# Substitutions in a minibinder against the RelE toxin

The binder covered a helical surface of the addiction module toxin RelE, where a hydrophobic patch adjoined several charged side chains. All structures and binding effects described here were predicted computationally, not measured in a laboratory.

Target sequence: MKKYKIYHSARFDGELAKFDLDFQRRVDKIEGQLVDNPYTGDPLNVKWFREKRIGKYRVYYLIYEDFSAVFMVGISEKKDQQRVINTIRLMFDFFKKEIGDLFDDKDIT

Starting binder sequence: EKVTLKEVLDALLDVSSSFLDHPEDIIEKGGGSEEAIELLEKRFKTFERELEFFREKFKEAAAAQ

A model of the two together, with the target as the first chain:
């Protein structure tokens, strides 16, 4: 069974740091689920752009099948969801370059 | 599909607002001045990369108008 590695964009880490430890622990649990199956989240514009829910919050991630990687890219409240989805969509190329740079800094399997 | 100038500026506003959001986190979570400076520098570095990306997106959208 295929396993995925979880990576964080710098933007996601910055947003996550604004939350308390309980929220960060809930994100950790979601990431554990994504390691086994990243398609459990709700699809957005394309099947490789998905969200998971934590109460009134949404965490957004991209699936790069070629790298067996999940890239966590954003967090929003539900009320801000469409704005943040639009921003992430405009940044698809930015995030792809960012995760590519991470692979250059780490061994890639 | 064409990305409009408004869409680019709305996204830039979103990332700029995120950069400025909760500045007290830097002050409170930084502890001493050295930690606060490190947190701020990480935020600046992230924002600089995003700004350059949106600067290029803006040029693309403007040329398409």
């Amino acid at each position: 069974m295929k396993k995925y590695k979880i990576y964080h964009s710098a933007r996601f880490d910055g947003e996550l740091a604004k939350f308390d430890l309980d929220f960060q622990r809930r994100v950790d649990k979601i990431e554990g689920q994504l390691v086994d199956n990243p398609y459990t989240g709700d699809p957005l514009n394309v099947k490789w752009f998905r969200e998971k829910r934590i109460g009134k919050y949404r965490v957004y991630y991209l699936i790069y099948e070629d790298f067996s990687a999940v890239f966590m890219v954003g967090i929003s409240e539900k009320k801000d969801q469409q704005r943040v989805i639009n921003t992430i969509r405009l940044m698809f190329d930015f995030f792809k370059k960012e995760i590519g740079d991470l692979f250059d800094d780490k061994d890639i399997t | 599909e064409k990305v409009t100038l408004k869409e680019v500026l709305d996204a830039l506003l979103d990332v700029s607002s995120s950069f400025l959001d909760h500045p007290e986190d830097i002050i409170e979570k930084g502890g001493g001045s050295e930690e606060a400076i490190e947190l701020l520098e990480k935020r600046f570095k992230t924002f600089e990369r995003e700004l350059e990306f949106f600067r290029e997106k803006f040029k693309e959208a403007a040329a398409a108008q």

On the binder's first helix, Ala11 lay against target Thr87, while Asp14 and Asp21 formed salt bridges with target Arg83 and Lys18. On its second, Phe53 met target Leu90, Met91 and Phe94. Each candidate carried substitutions in the baseline, the best binder up to that point.

## Ser18 to Gln, Asp21 to Met

The Gln18/Met21 candidate had lower predicted affinity than the baseline. Gln18 hydrogen-bonded to target Arg11 where serine had bonded to Glu15, and Met21 only grazed target Lys18. Losing the Asp21 salt bridge was a plausible cost.

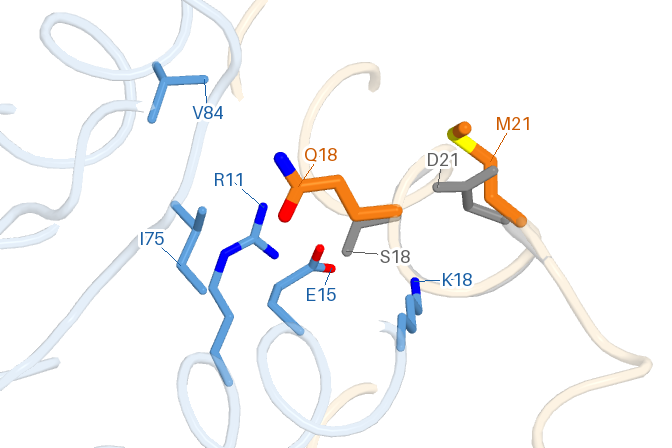
Ser18 to Gln and Asp21 to Met near target Arg11, Glu15 and Lys18, with old side chains gray, new ones orange and target residues blue. Here and below, any dashes link polar atoms that lie close in one sampled model; the text follows the consensus of the predictions, so the two can differ.

## Lys29 to Trp, Thr46 to Asp

Carrying Trp29 and Asp46, the binder formed a far weaker modelled interaction and could not be placed reliably. Lys29 had hydrogen-bonded to the backbone of target Ala17, and Thr46 had rested on target Ala10. Tryptophan may have forfeited the bond, and aspartate may have suited a nonpolar neighbor poorly.

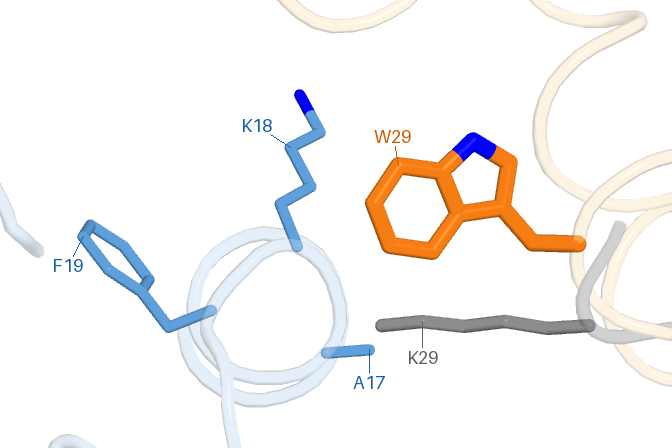
Lys29 to Trp, overlaid on the baseline pose near target Ala17, Lys18 and Phe19.

## Glu7 to Ile, Ala11 to Tyr

In silico, Ile7 with Tyr11 sharply lowered affinity and left the pose uncertain. Glu7 had scarcely reached target Leu90, whereas Ala11 had sat against target Thr87, perhaps with too little room for a ring.

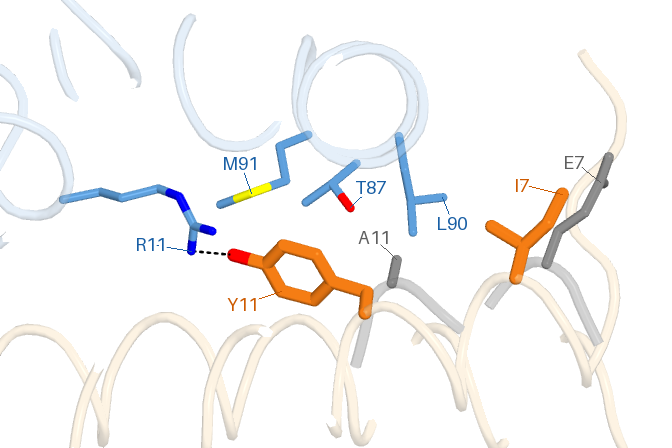
Glu7 to Ile and Ala11 to Tyr near target Thr87, Leu90 and Met91.

## Asp25 to Asn, Phe44 to Ile

Asn25 with Ile44 was predicted to make a better binder, and both were carried forward. Neither held a steady target contact, though Asp25 had brushed target Lys18. Binder Val15 moved from target Arg11 to Met91, Ala11 replaced Val3 against target Leu90, and Ser18 traded its backbone hydrogen bond with target Lys18 for packing against Arg11. The benefit thus appeared indirect.

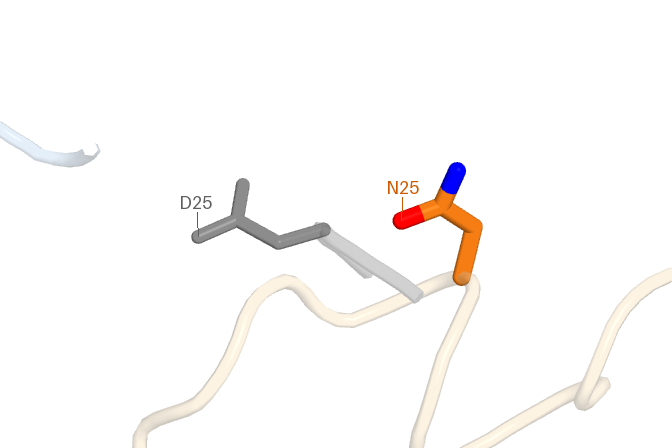
Asp25 to Asn, with the earlier binder overlaid on the candidate's pose.

## Ser18 to Val, Glu38 to Lys

The computed verdict on Val18 with Lys38 was an impaired binder. Val18 kept serine's contact with target Arg11 and added Glu15, while position 38 had no steady contact before or after. These contacts did not explain the decline.

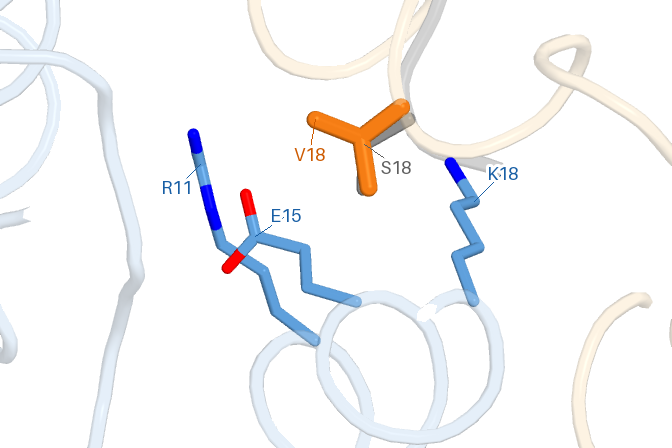
Ser18 to Val near target Arg11, Glu15 and Lys18.

## Ala11 to Thr, Phe53 to Trp

Predicted affinity of the Thr11/Trp53 candidate was far below the baseline. Both positions kept their partners, and Trp53 added a hydrogen bond to target Asp93. Despite gains elsewhere, binder Asp14, Val15 and Ser18 lost packing against target Thr87, Met91 and Arg11, respectively, suggesting that extra bulk disturbed the fit.

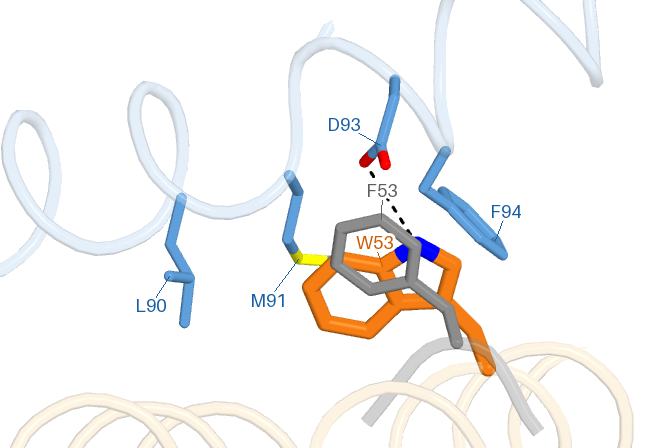
Phe53 to Trp near target Leu90, Met91, Asp93 and Phe94.

## Ser18 to Asp, Phe54 to Gly

With Asp18 and Gly54, the modelled interaction was much weaker and had no dependable pose. Glycine removed the ring that had met target Leu90 and Met91, and tends to destabilize helices. Aspartate, replacing a serine against target Arg11, may also have been repelled by target Glu15.

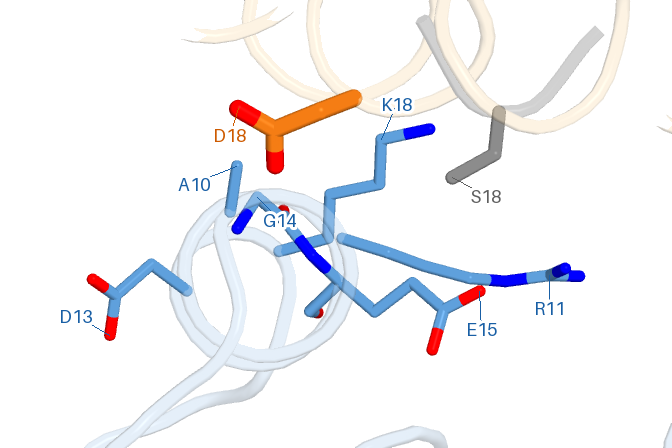
Ser18 to Asp, overlaid on the baseline pose near target Arg11, Glu15 and Lys18.

## Val8 to Trp, Asp21 to Glu

In silico, Trp8 with Glu21 left affinity about unchanged, and neither was retained. Glu21 preserved the salt bridge to target Lys18. Trp8 settled against target Leu90, which valine had only grazed, but binder Ala11, Phe53 and Lys57 lost that contact, possibly cancelling any gain.

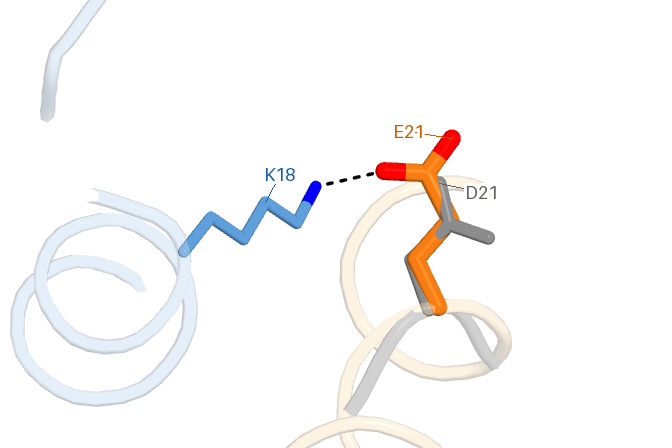
Asp21 to Glu beside target Lys18.

## Ala11 to Tyr, Lys57 to Leu

Tyr11 with Leu57 was predicted to make a far worse binder. Tyr11 kept target Thr87 but lost Leu90, and Leu57 hardly reached that leucine, against which lysine had packed. The pose shifted, and binder Arg49 lost its salt bridge to target Glu98, consistent with crowding at position 11.

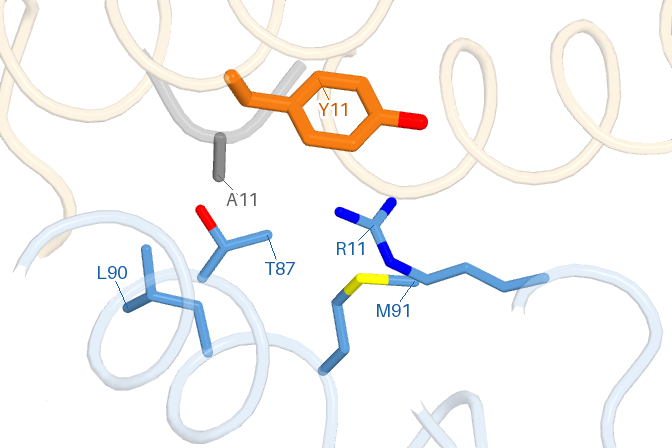
Ala11 to Tyr near target Arg11, Thr87, Leu90 and Met91.

## Ala11 to Tyr, Asp21 to Gln

The computed verdict on Tyr11 with Gln21 was severe impairment, without a reliable pose. Tyrosine again replaced the small side chain facing target Thr87 and Leu90, while neutral glutamine could not form a salt bridge with target Lys18. Either could have contributed.

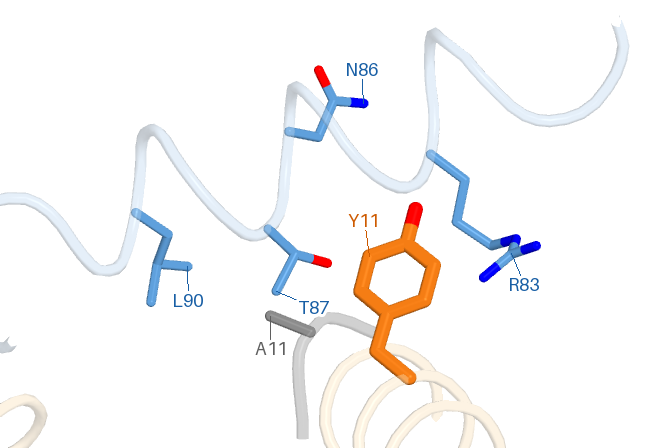
Ala11 to Tyr, overlaid on the baseline pose near target Arg83, Thr87 and Leu90.

## Glu50 to Thr, Phe53 to Trp

The Thr50/Trp53 candidate had far lower predicted affinity. Glu50 had lain against target Phe94, which the shorter threonine only skimmed. Trp53 kept the hydrophobic partners of phenylalanine but lost target Asp93. Poorer packing around this patch was a possible cause.

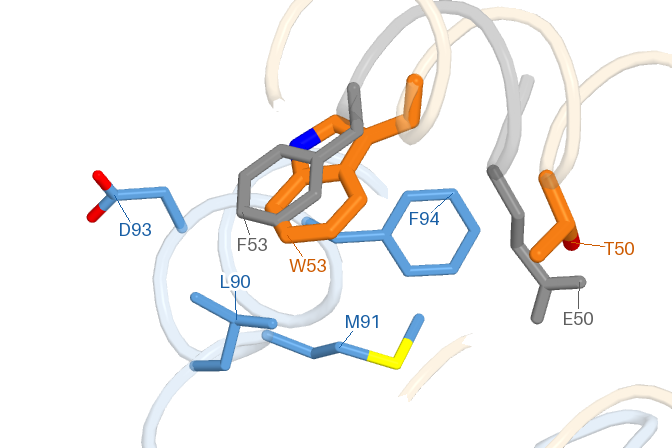
Glu50 to Thr and Phe53 to Trp near target Leu90, Met91, Asp93 and Phe94.

## Phe53 to Met, Phe54 to Tyr

Carrying Met53 and Tyr54, the binder had a much weaker predicted interaction and no trustworthy placement. The two phenylalanines had together covered target Leu90, Met91 and Phe94. Removing one ring and adding a polar hydroxyl to the other may have spoiled that hydrophobic fit.

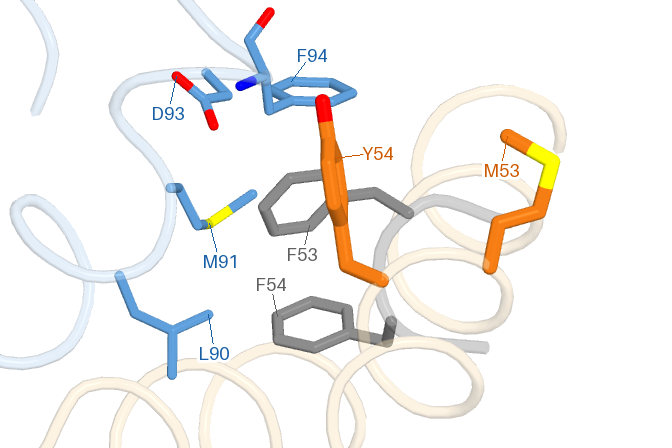
Phe53 to Met and Phe54 to Tyr, overlaid on the baseline pose near target Leu90, Met91 and Phe94.

## Ala11 to Glu, Lys57 to Arg

In silico, Glu11 with Arg57 greatly lowered affinity, leaving the pose unresolved. Both original residues had touched target Leu90. Arginine conserved lysine's charge, so the likelier problem was a larger, charged glutamate in alanine's place beside target Thr87.

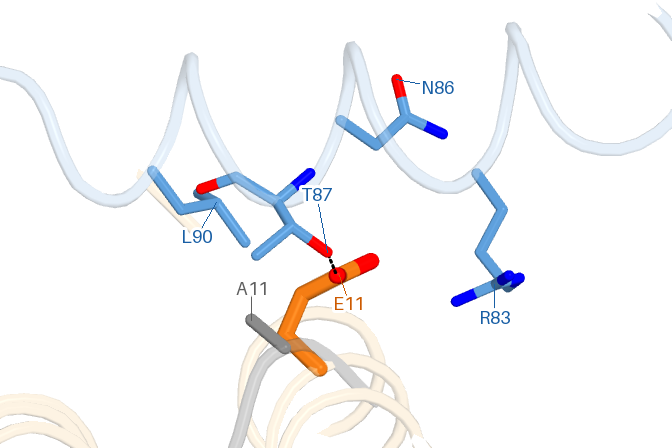
Ala11 to Glu near target Arg83, Thr87 and Leu90.

## Val8 to Leu, Pro23 to Val

Leu8 with Val23 was predicted to make a better binder, and both joined the baseline. Neither contacted the target steadily, although Val8 had grazed target Leu90. Binder His22 and Arg43 gained packing against target Gly14 and Ala10, while Val3 replaced Ala11 and Lys57 on target Leu90. Removing a helical proline or repacking around leucine may have adjusted the binder's shape.

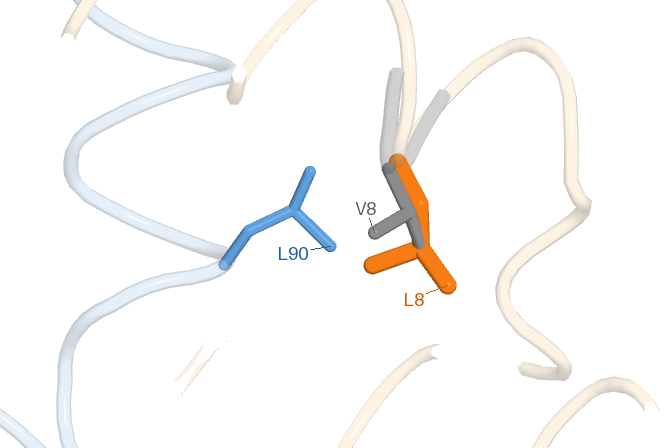
Val8 to Leu near target Leu90.

## Arg43 to Glu, Phe53 to Arg

The computed verdict on Glu43 with Arg53 was a heavily impaired binder of uncertain pose. Arg43 had rested against target Ala10, and Phe53 against the hydrophobic patch. Reversing one charge and introducing another in place of a ring could each have been costly.

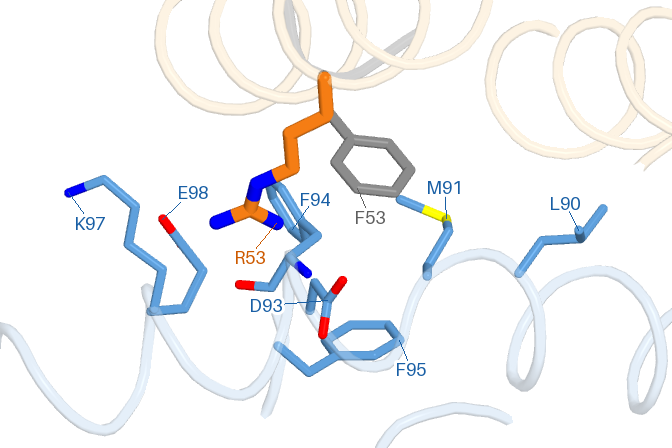
Phe53 to Arg, overlaid on the baseline pose near target Leu90, Met91, Asp93 and Phe94.

## Ser18 to Gln, Thr46 to Val

The Gln18/Val46 candidate had predicted affinity similar to the baseline and was not kept. Gln18 retained target Arg11 and added Glu15, without evident benefit. Valine, shaped much like threonine, preserved the contact with target Ala10.

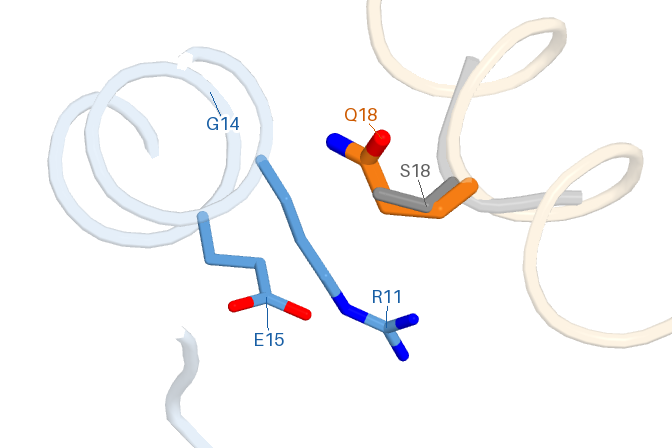
Ser18 to Gln near target Arg11, Gly14 and Glu15.

## Glu7 to Gln, Ser18 to Val

With Gln7 and Val18, the modelled interaction roughly matched that of the baseline, which stayed in place. Position 7 still skimmed target Leu90, and position 18 still met target Arg11. The earlier decline with Val18 may therefore have reflected Lys38 or the different baseline.

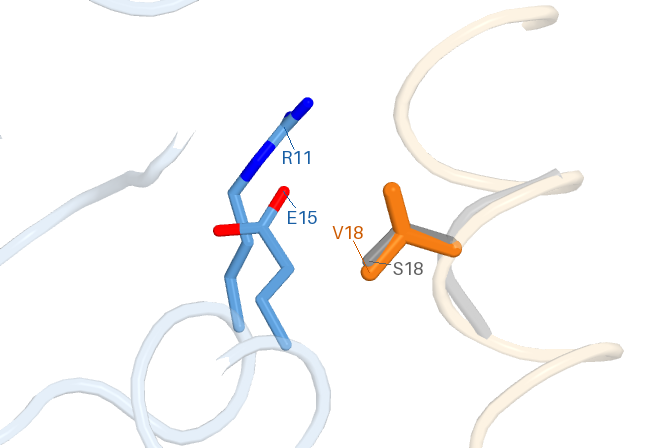
Ser18 to Val near target Arg11 and Glu15.

## Val3 to Pro, Glu7 to Gln

In silico, Pro3 with Gln7 made little difference to affinity, and neither was adopted. Proline, which loops often accommodate, kept valine's contact with target Leu90, while position 7 remained marginal.

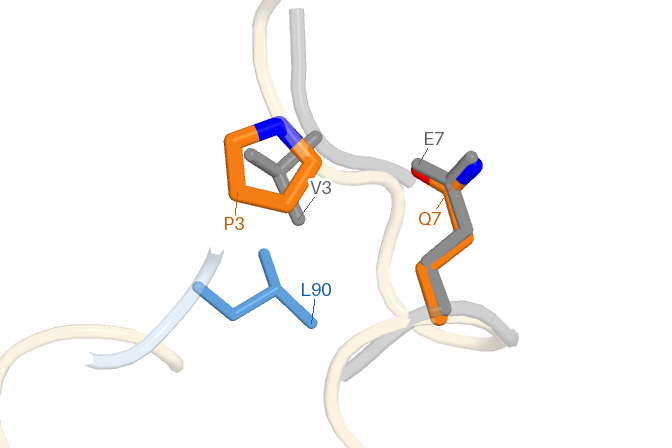
Val3 to Pro and Glu7 to Gln near target Leu90.

## Asp25 to Asn, Phe44 to Ile, Val8 to Leu and Pro23 to Val together

The best design carried these four substitutions and was predicted to bind far better than the start, with a confidently modelled interface. None of the four contacted the target steadily, and their individual contributions were not isolated.

Final binder sequence: EKVTLKELLDALLDVSSSFLDHVENIIEKGGGSEEAIELLEKRIKTFERELEFFREKFKEAAAAQ

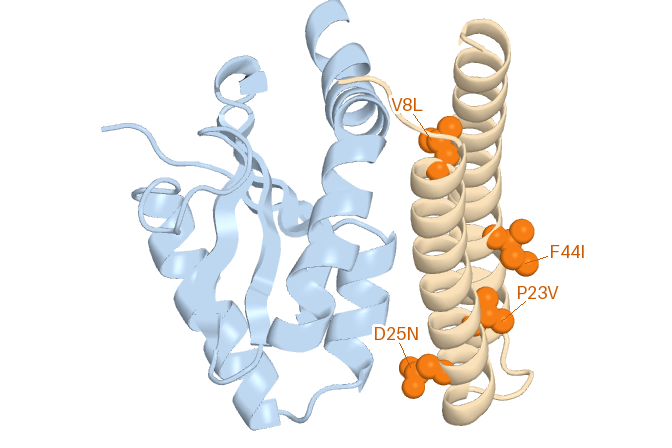
The final complex, with the target pale blue, the binder pale orange and substituted side chains as orange spheres.

The predictions favored phenylalanines at binder positions 53 and 54 over the patch formed by target Leu90, Met91 and Phe94, supported by the long side chain of Glu50. They also favored a small alanine at position 11 against target Thr87, and threonine or valine at 46 against target Ala10. Complementary charges surrounded this core: binder Asp14 paired with target Arg11 and Arg83, an acidic residue at 21 with target Lys18, and Arg49 with target Glu98. Binder Lys29 bonded to the backbone of target Ala17.

Binder positions 3, 7 and, in the final background, 18 tolerated some variation. Although substitutions always came in pairs, the predictions argued against enlarging Ala11, replacing either interface phenylalanine or neutralizing position 21. They favored preserving those contacts while adjusting the helical positions around them.